Client: An aspartate sits among the largely nonpolar side chains of a helix in my target, a DUF6673 domain-containing protein from Eubacteriales. How does my nanobody meet it?

Target: MLKVNGLELGFDITAPDDLHRYLDAAKAMDEAAASAPPLPKAEALSTREGLQAYTAYIEGQCKLLTDFVDNAFGDGTCNALLGPKTSLSGLMDVVAALREAVAAQGQQAGERIAAYMPNRATQGEK

Starting nanobody: QLQLQESGPGLVKPSETLSLTCTVSGGPIFSFLIAQSWIRQPPGKGLEWIGHIDSDGSTNYNPSLENRVTISVDTSKNQFSLKLSSVTAADTAVYYCARAVPLYEGLIDILYRGQGTLVTVSS

The predicted pose of the binder on its target:
Amino acid sequence: MLKVNGLELGFDITAPDDLHRYLDAAKAMDEAAASAPPLPKAEALSTREGLQAYTAYIEGQCKLLTDFVDNAFGDGTCNALLGPKTSLSGLMDVVAALREAVAAQGQQAGERIAAYMPNRATQGEK
Amino acid sequence: QLQLQESGPGLVKPSETLSLTCTVSGGPIFSFLIAQSWIRQPPGKGLEWIGHIDSDGSTNYNPSLENRVTISVDTSKNQFSLKLSSVTAADTAVYYCARAVPLYEGLIDILYRGQGTLVTVSS
């Protein structure tokens, strides 16, 4: 069980399907971010075209984070964790909290896994 | 397509500092949940995680090396670097930079890895 922002999620880092889903979602987000347009420069924000590009950038980043959360933890998860307002900063906080919770679960499980599978320390290739 | 390339001297004298740079091309240096990592493989041995740096600048180092390791980033050049001080022959290895998902201290899932560069510590 994974606790985030007062919700319990069924994620278990030692469950292969959960781990694969998390890793696949992280990879998909990384690939999508690599193809996304860059943040507009501050000078561009003095024009309507620049503000439109900034708004599109923010919307795109929000979609990346929302998709990651729901792909990794199940449909509707992001909406349940996020407050009533969608914002990039709120989504970054949600993702950071999820990352910290997964890492804490992983740390707790890691000693058990290492004791059972002694050549675990650098395993991570797909 | 996102690619990673290691660069730096292939030969370092004992007691000096090993310094490597990884250039990330085809995408941004940082992404959420992805850490920029250094790993190495000494001759005839398995892979060893050296450390990583996250998008918020937080670093995590292998405890066996942490006294001698610095990982830093230059976002203007889309590069991150490794400095390993006070090297000995035991630091001879193929060094890889990698883009990885950290799972917990000392365990990472590598998404992309550079070709690797051999660094020999020798007089």

Consultant: With each chain numbered sequentially, that is target D30, which forms a salt bridge with binder R99 and a hydrogen bond with binder S31. Nearby, CDR1 residues F32 and L33 cover a hydrophobic patch, while CDR3 lies across target L19, L23 and Q107. The target has an R99 too. All structures and binding outcomes here are computational predictions, not experimental measurements.

Client: What do I110Q and L111R in CDR3 do?

Consultant: This mutant is expected to be a weaker binder, so the starting design remains the parent. Originally, L111 rests against target K27 and I110 grazes target E125. Arginine beside lysine could be repulsive, but the mutant cannot be placed reliably, so its contacts are unknown.

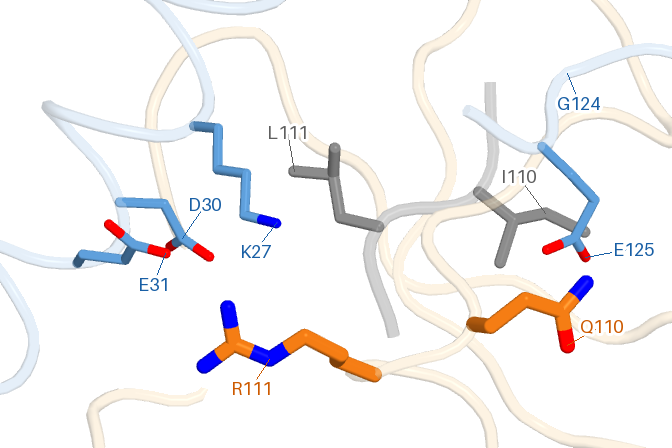
L111R and I110Q overlaid on the parent's pose, with old side chains gray, new ones orange and target residues, including K27 and E125, blue. The close-ups each come from a single predicted structure, whose polar contacts are dashed; some don't hold up in repeat predictions, and the text doesn't count them.

Client: And G26L with R99Y?

Consultant: A weaker binder is expected, and neither is kept. G26 in CDR1 only brushes target A34, but binder R99 supplies the salt bridge to target D30. Tyrosine cannot replace that charge, a plausible cause, although the pose is uncertain and G26L may contribute.

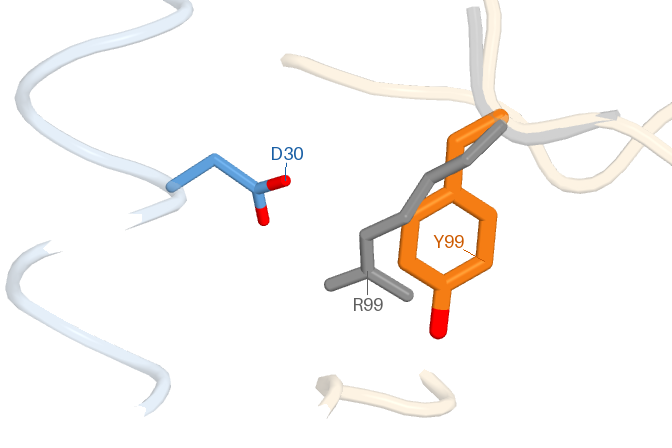
R99Y overlaid on the parent's pose beside target D30.

Client: What about L33V alone?

Consultant: It is expected to be a stronger binder and becomes the parent. This CDR1 side chain keeps target M29, F68 and R99, and trades V95 for A26. The shorter valine may seat the loop better between the helices. Elsewhere, binder L47, L103 and Y104 gain contacts, while Y112 loses its hydrogen bond to target E31.

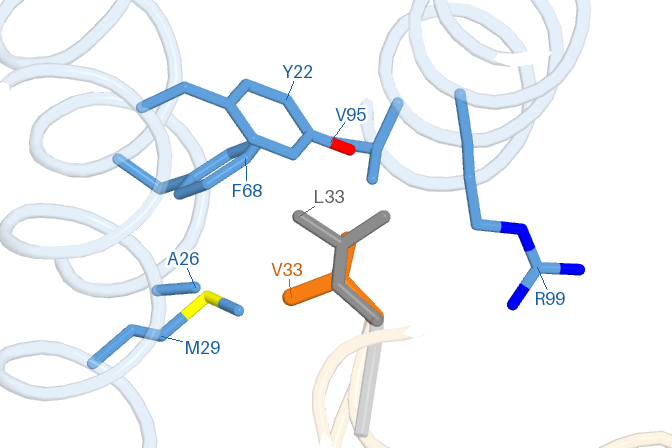
L33V among target Y22, A26, M29, F68, V95 and R99.

Client: How do I34S and D54Y fare?

Consultant: Together they are expected to make a stronger binder, and both carry forward. I34 lies against target A26 and D30, whereas serine hydrogen-bonds to D30, probably a better match for a carboxylate. In CDR2, Y54 packs against target R99 in place of D54's salt bridge, and binder D56 takes over that pairing. Either substitution could account for the gain.

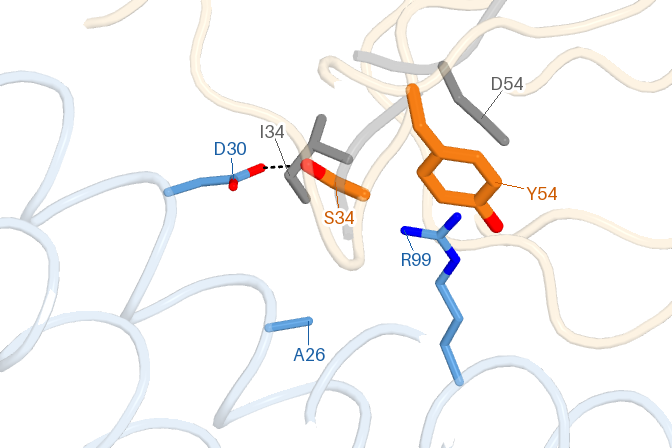
I34S and D54Y with target A26, D30 and R99.

Client: Suppose CDR3 takes I108Y and I110Y.

Consultant: That mutant is expected to be a much weaker binder, so the parent stays. Position 108 leaves target A121, its backbone hydrogen bond moving to K126, while Y110 packs against and hydrogen-bonds to target E125. These added contacts with the target's tail do not explain the large drop.

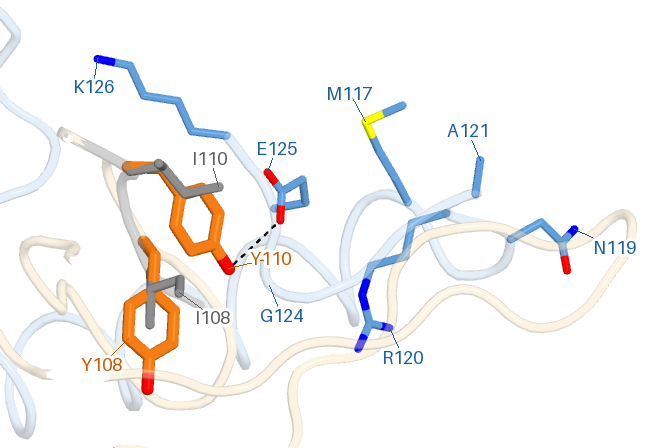
I108Y and I110Y near target A121, E125 and K126.

Client: What happens with Y54L and I108L?

Consultant: The expected result is a weaker binder, and both are dropped. L108 retains the backbone hydrogen bond to target A121 but loses the packing. L54 has no stable partner, and binder D56 loses its salt bridge, so releasing target R99 may be the cost.

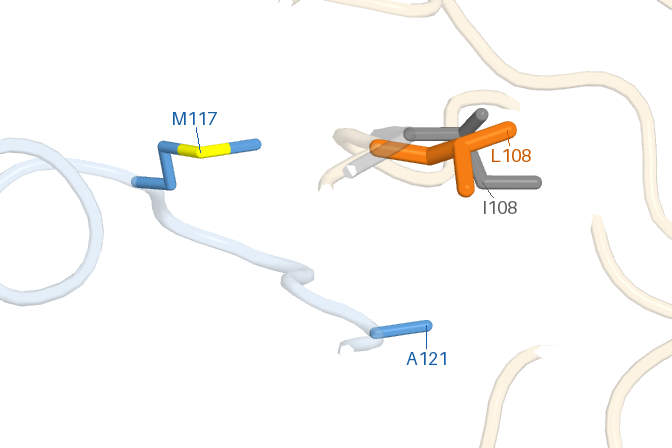
I108L beside target M117 and A121.

Client: And Y104F with E105Y?

Consultant: This pair is expected to give a stronger binder, which becomes the parent. In CDR3, F104 stays against target G106, Q107 and G110 but leaves I113. Y105 only skims target Q107, much as the glutamate does. The contacts offer no clear reason, though removing a negative charge near target E111 might help.

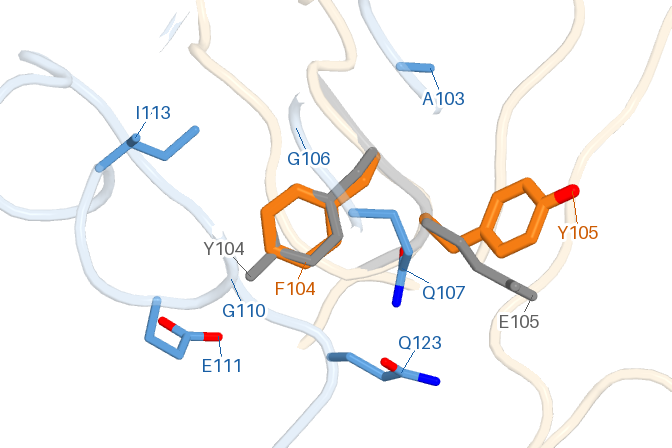
Y104F and E105Y along target G106, Q107, G110, E111 and I113.

Client: What of P28F and D109I?

Consultant: A much weaker binder is expected, leaving the parent unchanged. P28 in CDR1 fits against target A33 and A34, while D109 touches target L23, M117 and P118 and hydrogen-bonds to the N119 backbone. Phenylalanine may crowd the helix, and isoleucine's side chain cannot make that bond. Without a dependable pose, both explanations are tentative.

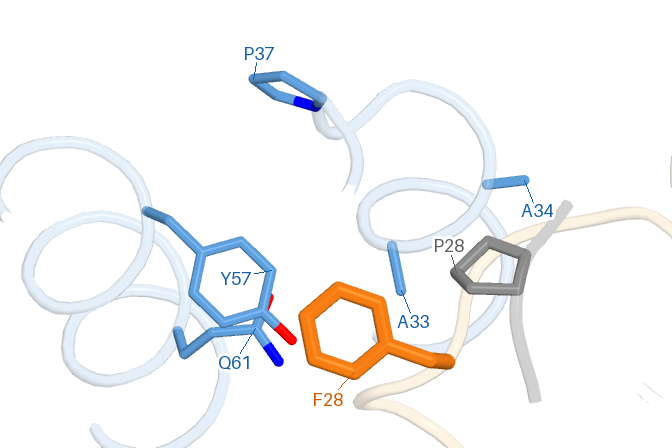
P28F overlaid on the parent's pose near target A33, A34 and Q61.

Client: What if V33L and Y54D restore two starting residues?

Consultant: The mutant is expected to be a much weaker binder and is set aside. L33 reaches target V95 and R99 but loses Y22, and D54 regains its salt bridge to target R99. The nanobody shifts, with its P28 and F30 losing contact with target A33. Restoring a charge pair apparently cannot offset the altered fit.

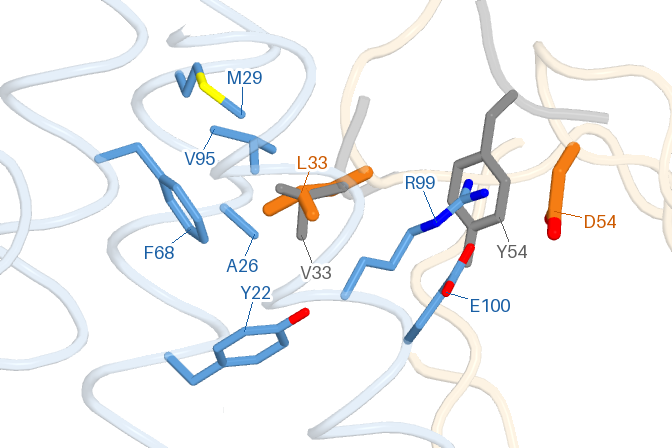
V33L and Y54D with target Y22, M29, F68, V95 and R99.

Client: And Y54L by itself?

Consultant: It is expected to be a much weaker binder, so tyrosine stays. Leucine loses the packing against target R99, and binder F30 comes away from target M29, A33 and Q61. This isolates position 54 and suggests that a flat aromatic ring suits the arginine better than a branched aliphatic group does.

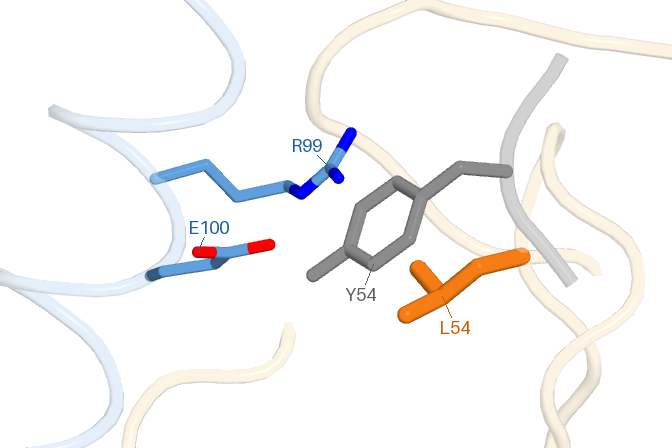
Y54L beside target R99 and E100.

Client: How about G26P and L107T?

Consultant: Binding is expected to be about the same, and the parent is retained. P26 settles against target A34, but binder P28 loses A33 and A34. T107 keeps target M117 while giving up I113 and A114, and binder F104 picks up I113. The gains and losses may cancel.

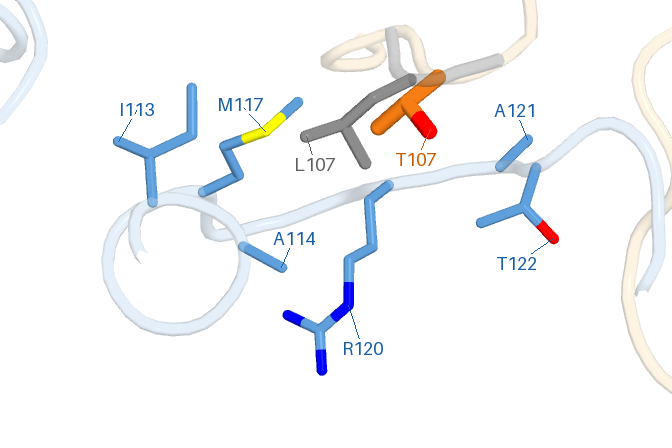
L107T near target I113, A114 and M117.

Client: What does L107Y do?

Consultant: An equally strong binder is expected, roughly speaking, so leucine stays. Tyrosine gives up target I113, A114 and M117 for a glancing contact with T122. Packing from this CDR3 position therefore seems dispensable.

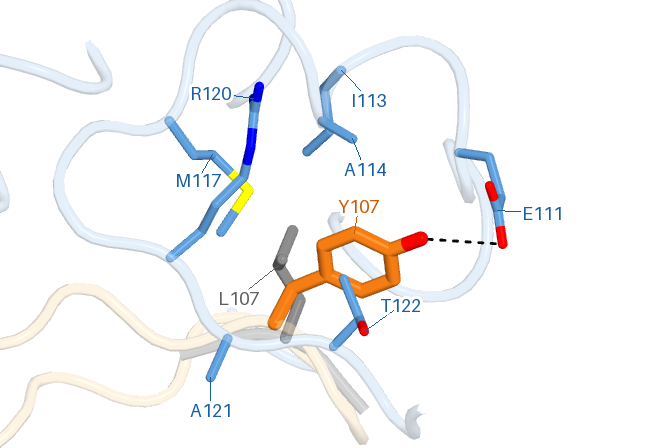
L107Y with target I113, A114, M117 and T122.

Client: And F104G with I108F?

Consultant: This mutant is expected to be a stronger binder and takes over as parent. G104 keeps only faint contact with the helix around target G106 and Q107. Position 108 exchanges its packing and backbone bond with target A121 for packing against K126, which binder D109 now touches too. The ring may suit lysine's long side chain, or glycine may let CDR3 relax; their effects cannot be separated.

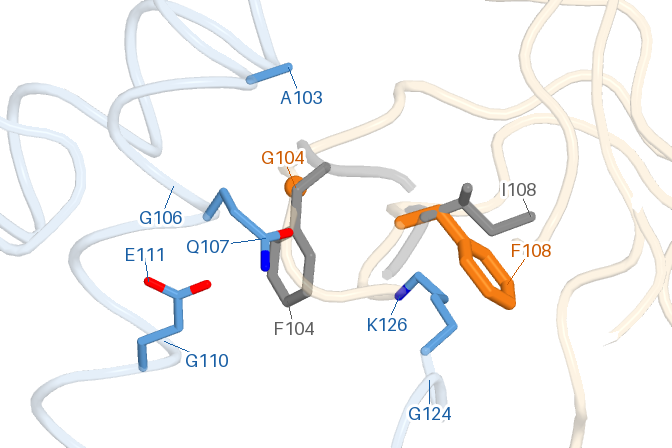
F104G and I108F with target A103, G106, Q107 and K126.

Client: What comes of L103I and D109Y?

Consultant: Expected binding hardly changes, and neither is adopted. I103 keeps target I13 but loses L19 and Y22. Y109 keeps target L23 but loses K126, salt bridge included. The contacts do not show why these losses are tolerated.

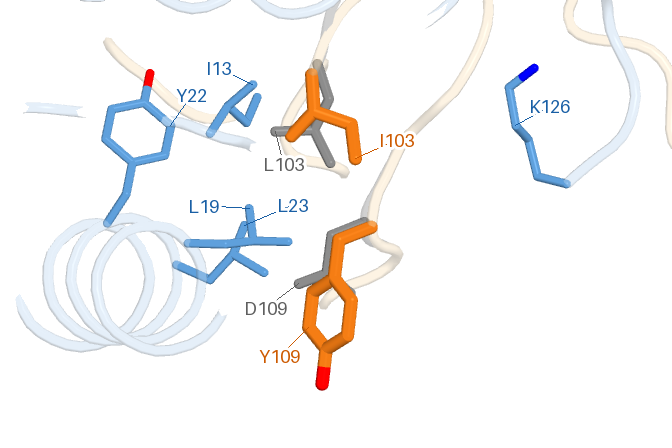
L103I and D109Y among target I13, L19, Y22, L23 and K126.

Client: And V101N with Y105N?

Consultant: These are expected to produce a much weaker binder, so the parent stands. V101 covers target Y22 and L23, whereas N101 merely grazes A26. In this parent, Y105 lies along target Q107, G110, E111 and A114; N105 keeps its backbone hydrogen bond to Q107 but loses E111 and A114. Small polar amides probably cover these surfaces poorly, though neither substitution is isolated.

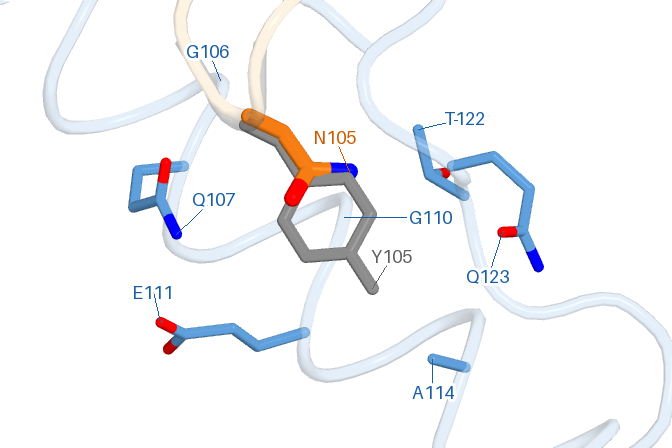
Y105N along target Q107, G110, E111 and A114.

Client: Which design comes out best overall?

Consultant: The one carrying L33V, I34S, D54Y, Y104G, E105Y and I108F. It is expected to be a much stronger binder than the starting nanobody, and its interface is modelled with confidence.

Its sequence: QLQLQESGPGLVKPSETLSLTCTVSGGPIFSFVSAQSWIRQPPGKGLEWIGHIYSDGSTNYNPSLENRVTISVDTSKNQFSLKLSSVTAADTAVYYCARAVPLGYGLFDILYRGQGTLVTVSS

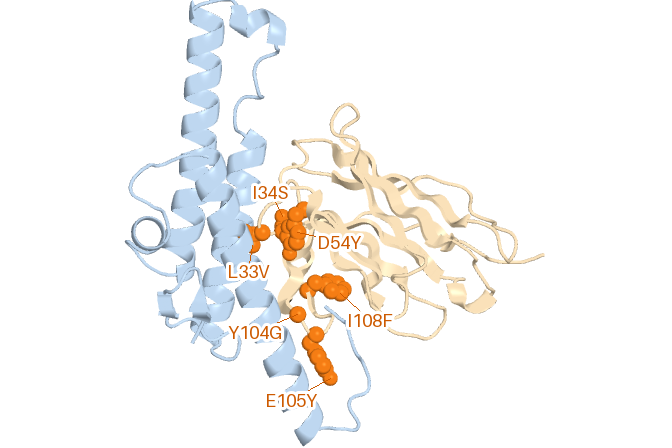
The whole final complex, with the target pale blue, the binder pale orange and side chains that differ from the start as orange spheres.

Client: So what does this target want from a binder?

Consultant: The predictions favor hydrophobic packing flanked by partners for two charges. In CDR1, compact V33 fits target Y22, A26, M29 and F68, supported by binder P28, F30 and F32. Target D30 takes a hydrogen bond from S34 and a salt bridge from binder R99, while target R99 takes aromatic Y54 and acidic D56. In CDR3, nonpolar V101 and L103 cover the patch around target Y22, Y105 lies along the Q107 helix, and F108 meets K126. Only V33 and Y54 are shown to be favored by single substitutions, while position 107 appears tolerant.

The predictions argue against leucine at 33 or 54. Less certainly, because the substitutions come in pairs, they also argue against removing the charge of binder R99, adding bulk at 28, putting a positive charge beside target K27, or placing small polar side chains at 101 and 105.